# Minibinder variants against a TerB family protein

The target was a TerB family tellurite resistance protein from Bacilli.

Target sequence: MKKLTTEQSFEYYLSSLCMLGMHTINLSDEEIEYEIFEELAIDYPAALSPYTRELLVDNDIIDRELSLLSKQLQTKLFELDGGILWKVKALRTTPEWKEVLRLSDEIKGLIHQQWTDEELDYLLGK

Starting binder: MNFYQRIKALLFEIRAIGSEEDVSEAEREVDELEEEANESPKYTLRYDFAKASFEYDRDELRAALAAQ

Computed backbone of the complex, before any changes:
């Protein structure tokens, strides 16, 4: 088994968050199907898992508040996953999805308040 | 059930496991998923993250069961 680095874990976490936000409403149907219901659907369980969150907290990349918000995001996605709202039209129109999209944007906003773009590049090993 | 649905189910089901026997059964399924991941380079990193997440939850569960 290959050992995952902190940089790889942060990249997986951050890239998954970046797939999701209020901008998603404006993507085409085909883009939403691919990015959310195929790619993010695969990635979010591990990207937002206790393993990932605790690794990032232990390395001072996110604080406990961000960790709790990330747990809430994972839970909300799991509650929607495979249900009657797991489709493009629901993503664009329902309050359940609006809260998910807003929460992802809130988490990303807090990360960018804590770190400059240059610091984020360093944390991602760029 | 495709590879990704199996990974997702595994990560959420481990949290509800209440016995060492069920932990061992979940570990066997992880071994099967590892073989599938090794057959496709596209999915290897996703499997690595899923396995790390599973192992974290497994270790916490085993510690909790041992404390009972």
């Amino acid at each position: 088994m290959k050992k995952l680095t902190t940089e790889q874990s942060f990249e997986y976490y951050l890239s998954s968050l970046c797939m999701l936000g209020m901008h998603t409403i404006n993507l085409s149907d085909e883009e939403i199907e691919y990015e959310i219901f195929e790619e993010l659907a695969i990635d979010y369980p591990a990207a937002l898992s206790p393993y990932t969150r605790e690794l990032l907290v232990d390395n001072d990349i996110i604080d406990r508040e961000l960790s709790l918000l990330s747990k809430q995001l994972q839970t909300k996605l799991f509650e929607l996953d495979g249900g009657i709202l797991w489709k493009v039209k629901a993503l664009r129109t329902t309050p359940e999805w609006k809260e998910v999209l807003r929460l992802s944007d809130e988490i990303k906003g807090l990360i960018h308040q804590q770190w400059t773009d240059e610091e984020l590049d360093y944390l991602l090993g760029k | 059930m495709n590879f990704y649905q199996r990974i997702k189910a595994l990560l959420f089901e481990i949290r509800a496991i209440g016995s060492e026997e069920d932990v061992s059964e979940a570990e066997r399924e992880v071994d099967e998923l590892e073989e599938e991941a090794n057959e496709s380079p596209k999915y290897t990193l996703r499997y690595d993250f899923a396995k790390a997440s599973f192992e974290y939850d497994r270790d916490e569960l085993r510690a909790a069961l041992a404390a009972q």

None of these binders was made or assayed; their structures and binding outcomes are all predictions.

## 1. Phe49Met

The binder's Phe49, on helix 3, lay against target Leu4, Gln8, Ser9 and Tyr12. Predicted binding after Phe49Met was much stronger, and this variant became the incumbent. Methionine gave up Gln8 but reached target Tyr51 and Thr52, probably because a flexible chain fitted this site better than a rigid ring.

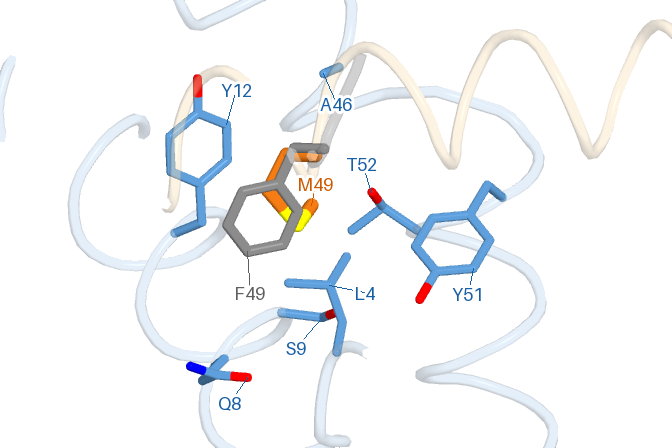
Phe49Met (old side chain gray, new orange) with target residues in blue, including Leu4, Tyr12 and Tyr51. Dashes in these pictures mark polar contacts in a single prediction; the text goes by what most predictions agree on, which may be fewer bonds.

## 2. Val30Phe, Asp48Ala, Ser53Val

Binder Val30 had no steady target contact, Asp48 touched target Leu4, and Ser53 met target Ala46 and hydrogen-bonded to Ser49. Together, these swaps severely hindered predicted binding. Phe30 stayed off the interface, Ala48 kept Leu4, and Val53 traded the hydrogen bond for packing. The combination left the blame unassigned.

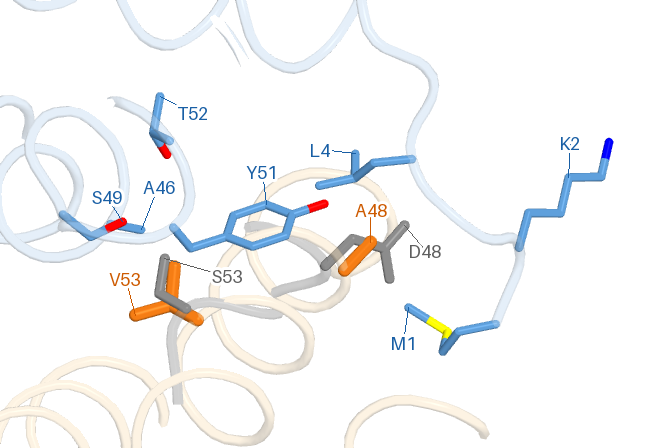
Ser53Val and Asp48Ala near target Leu4, Ala46 and Ser49.

## 3. Ala52Tyr

Binder Ala52 rested against target Tyr51. The computed consequence of Ala52Tyr was greatly weakened binding. Tyrosine added target Lys3 and Leu4, plus a hydrogen bond to the Lys2 backbone. Those gains did not explain the loss, though the ring may have been too bulky.

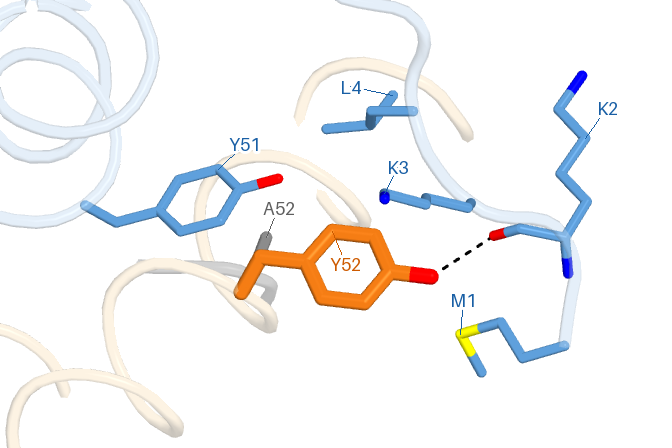
Ala52Tyr beside target Lys2, Lys3, Leu4 and Tyr51.

## 4. Leu45Ala, Ala50Glu, Asp57Ala

Binder Leu45 leaned on target Tyr12, while Ala50 and Asp57 grazed target Ala46 and Pro50, respectively. With these swaps, the design ended up a far weaker predicted binder. It could not be placed reliably, so lost leucine packing was only a possible cause.

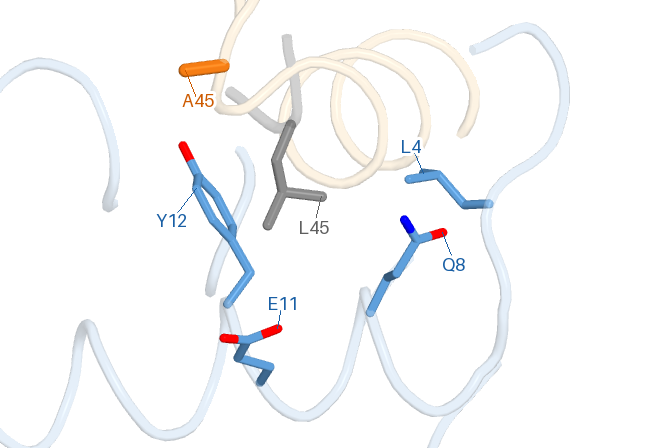
Leu45Ala overlaid on the incumbent's pose, near target Gln8 and Tyr12.

## 5. Leu45Val, Arg46Glu, Met49Phe

Binder Leu45 and Met49 both touched target Tyr12, and Arg46 formed salt bridges with target Glu39 and Asp43. Modelled binding after the swaps was weaker. Val45 lost steady contact, Glu46 faced like charges, and Phe49 gave up target Tyr51 and Thr52. Any of these could have contributed.

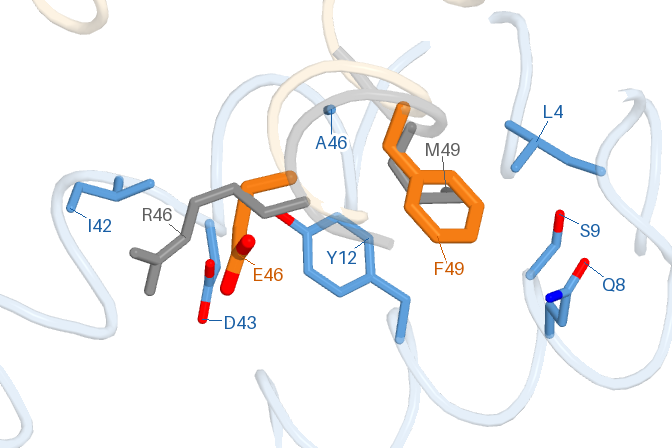
Met49Phe and Arg46Glu with target Leu4, Tyr12 and Asp43.

## 6. Asp48Leu

Binder Asp48 sat against target Leu4, near the target's N-terminus. Asp48Leu hindered binding in the prediction. Leucine added target Lys2, but binder Lys8 and Phe12 lost some packing on helix 1. This position may have preferred a polar group.

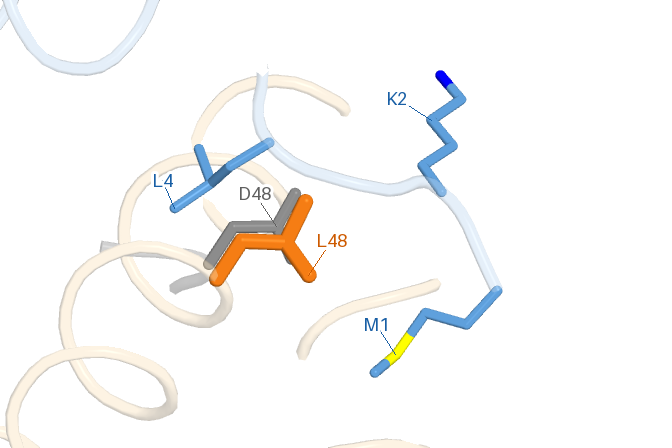
Asp48Leu beside target Met1, Lys2 and Leu4.

## 7. Arg46Asn

Besides pairing with target Glu39 and Asp43, binder Arg46 lay against target Ile42. The predicted consequence of Arg46Asn was sharply weakened binding. Asparagine hydrogen-bonded to target Tyr12 and the Ile42 backbone, apparently a poor substitute for charge pairing at this acidic patch.

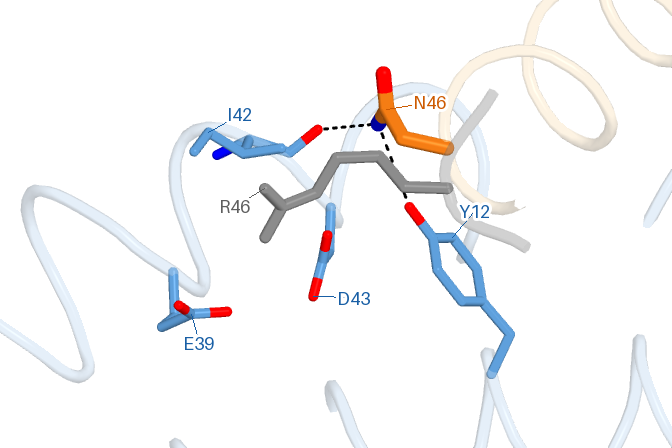
Arg46Asn among target Tyr12, Glu39, Ile42 and Asp43.

## 8. Asp48Ile

This step again replaced binder Asp48, the neighbour of target Leu4. With isoleucine swapped in, the design came out a much weaker binder in the model. Like leucine, it reached target Lys2, while binder Met49 lost target Thr52. Extra nonpolar contact here again seemed not to pay.

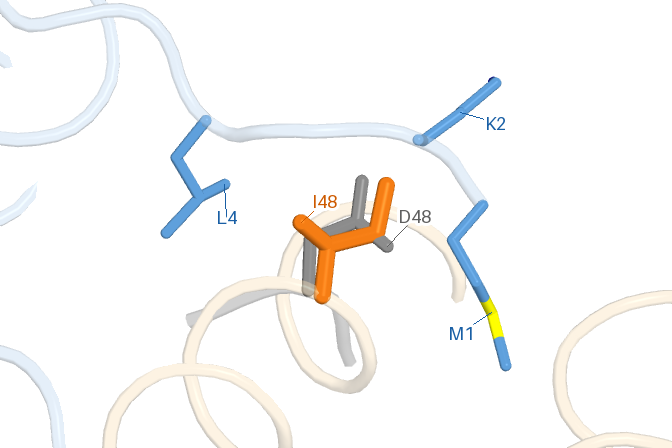
Asp48Ile with target Met1, Lys2 and Leu4.

## 9. Arg46Lys, Met49Asn, Asp57Met

Binder Arg46 held the acidic patch, Met49 spanned target Leu4, Ser9, Tyr12, Tyr51 and Thr52, and Asp57 brushed target Pro50. Computed binding after these swaps was weaker. Lys46 kept the salt bridges and Met57 settled against Pro50, but Asn49 retained only Leu4 and Tyr12. That thinner packing was a plausible cause, though not isolated.

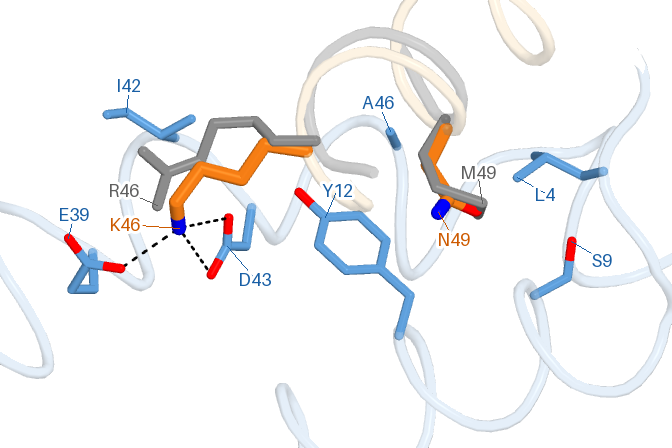
Met49Asn and Arg46Lys with target Leu4, Tyr12, Glu39 and Asp43.

## 10. Met49Ile, Ala52Tyr, Tyr56His

All three original binder residues touched target Tyr51, and Tyr56 also met target Pro50 and Glu54. For this binder, the swaps greatly hindered predicted binding. No trustworthy arrangement of the complex emerged. Ala52Tyr had been costly alone and may have been enough.

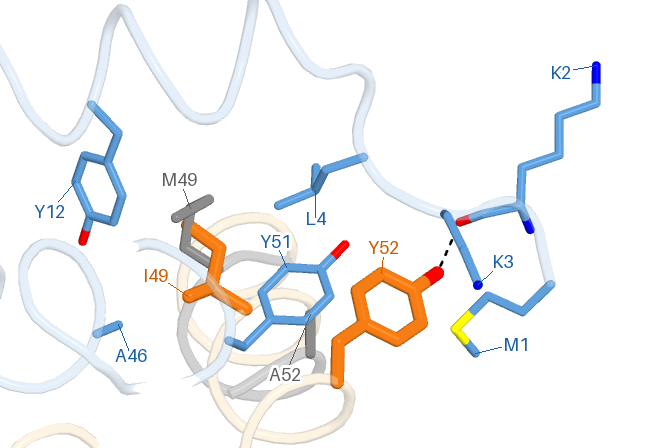
Met49Ile and Ala52Tyr near target Leu4, Tyr12 and Tyr51.

## 11. Ser53Val

Binder Ser53 touched target Ala46 and hydrogen-bonded to target Ser49. The modelled consequence of Ser53Val alone was greatly weakened binding. Valine contacted both residues and target Tyr51, but lacked a hydroxyl, and the missing hydrogen bond probably mattered in this background.

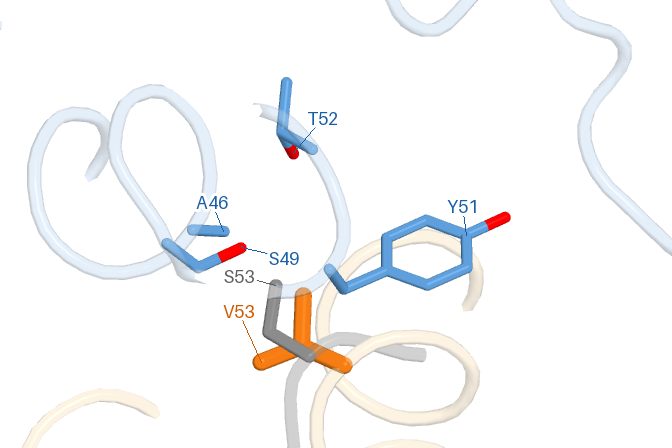
Ser53Val beside target Ala46, Ser49 and Tyr51.

## 12. Arg46Leu, Met49Ala, Ala52Glu

Binder Arg46 paired with target Glu39 and Asp43, while Met49 and Ala52 shared target Tyr51. These swaps left a far weaker predicted binder. Its position on the target was uncertain, but removing both a positive charge and a long packing side chain was likely costly.

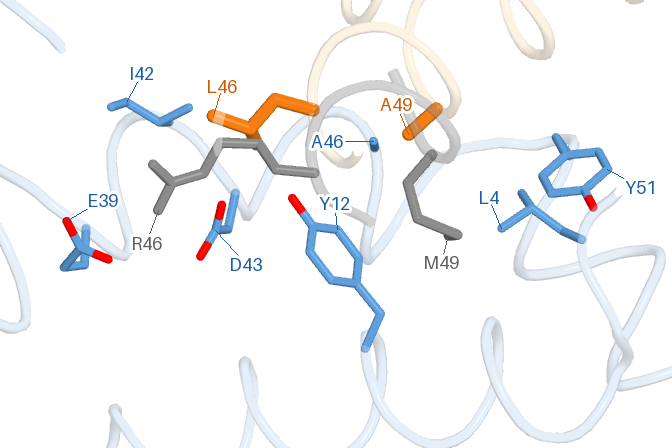
Met49Ala and Arg46Leu overlaid on the incumbent's pose, with target Tyr12, Glu39 and Asp43.

## 13. Tyr43Arg, Asp48Gln, Ser53Val

Binder Tyr43 made no lasting target contact, Asp48 touched target Leu4, and Ser53 hydrogen-bonded to target Ser49. Predicted binding after the swaps was stronger, and all three joined Met49 in the new incumbent.

Gln48 lay against target Met1 and Leu4 and hydrogen-bonded to the Lys2 backbone. Val53 packed as in step 11, and Arg43 found no steady partner. Since Ser53Val alone had fared badly, its companions presumably offset or altered its effect. Glutamine's long reach and amide made it the likelier contributor, but no variant isolated it.

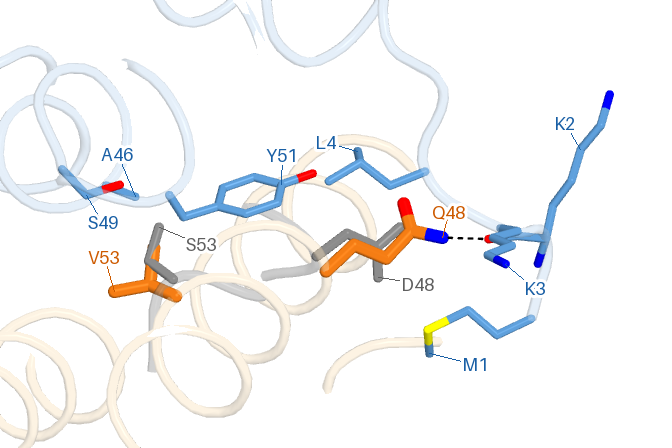
Ser53Val and Asp48Gln with target Met1, Lys2, Leu4 and Ser49.

## 14. Leu11Phe, Tyr47Phe, Val53Lys

Binder Leu11 touched target Pro45 and Ala46, Tyr47 met target Met1, and Val53 contacted target Ala46, Ser49 and Tyr51. The swaps badly hindered computed binding. Both phenylalanines kept their predecessors' partners, while Lys53 exchanged Tyr51 for Pro45. An unpaired charge or added bulk might have been responsible.

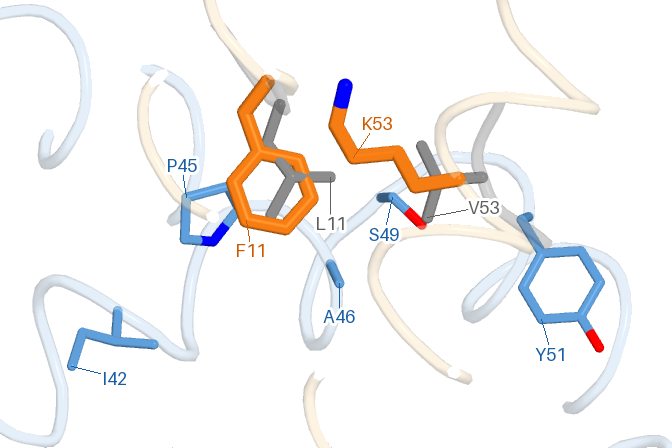
Val53Lys and Leu11Phe near target Pro45, Ala46 and Ser49.

## 15. Tyr4Leu, Glu34Val, Asn38Met

Binder Tyr4, on helix 1, rested on target Ile42, while Glu34 and Asn38, on helix 2, only skimmed target Met1. The predicted result was greatly weakened binding. Without a dependable model of the complex, contacts could not explain it.

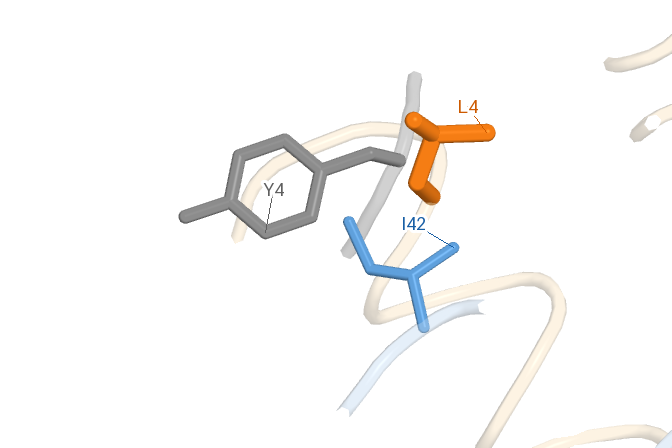
Tyr4Leu beside target Ile42.

## 16. Arg46Ser

In the incumbent, Arg46 touched target Tyr12 and Ile42 and bridged to Glu39 and Asp43. With serine swapped in, the design ended up a weaker predicted binder. Ser46 scarcely reached the target, again suggesting that length and positive charge mattered here.

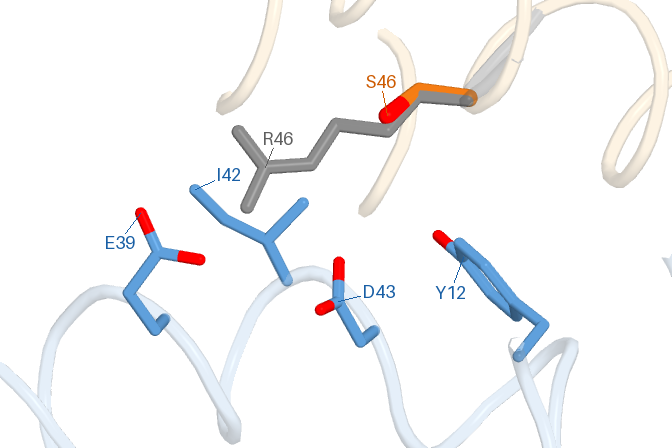
Arg46Ser with target Tyr12, Glu39, Ile42 and Asp43.

## 17. Gln48Phe

Binder Gln48 contacted target Met1 and Leu4 and hydrogen-bonded to the Lys2 backbone. Modelled binding after Gln48Phe was much weaker. The ring touched the same residues but could not make that bond, and binder Tyr47 lost Met1. As with leucine and isoleucine, lost polarity was a likely cause.

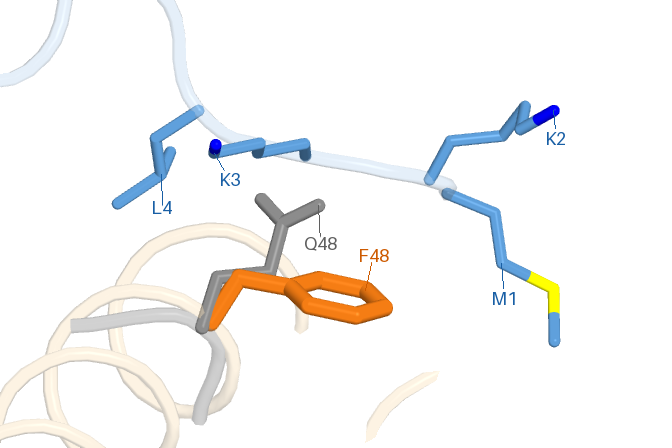
Gln48Phe beside target Met1, Lys2, Lys3 and Leu4.

## The best design and what the target wanted

The best design came from step 13. It carried Tyr43Arg, Asp48Gln, Phe49Met and Ser53Val, and was predicted to bind far better than the start.

Final binder: MNFYQRIKALLFEIRAIGSEEDVSEAEREVDELEEEANESPKRTLRYQMAKAVFEYDRDELRAALAAQ

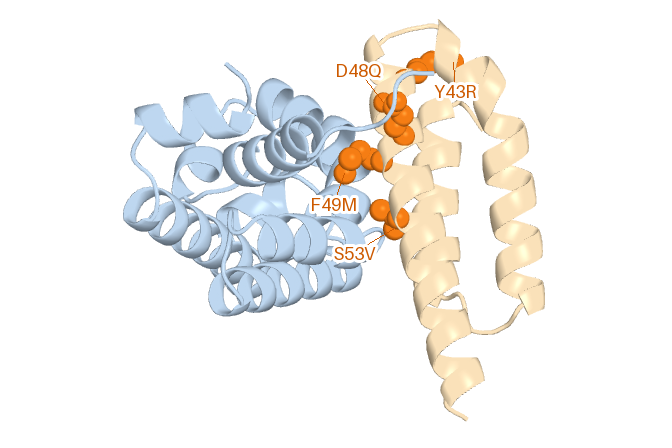
The final complex, with the target pale blue, the binder pale orange, and side chains differing from the start as orange spheres.

Binder helix 3 carried most of the interface. The predictions favored flexible methionine at binder position 49, against target Leu4 and Tyr12, and arginine at 46, facing target Glu39 and Asp43. At 48 they favored a polar residue, with glutamine reaching the target's N-terminal backbone, and at 52 a small one against target Tyr51. Position 53 depended on context: serine beat valine in the direct comparison, and valine succeeded only alongside Arg43 and Gln48.

Binder Leu45 and Tyr56 added packing on target Tyr12 and Tyr51, respectively. On helix 1, Tyr4, Leu11 and Phe12 covered target Ile42, Pro45 and Phe78, while binder Lys8 and Arg15 made polar contacts with target Asp81 and Gln74. None of these was varied alone, so their preferences remained less certain.

The predictions disfavored short, neutral residues at binder position 46, hydrophobic ones at 48, and the aromatic rings tried at 49 and 52. They favored matched charge, polarity and size over simply touching more of the target.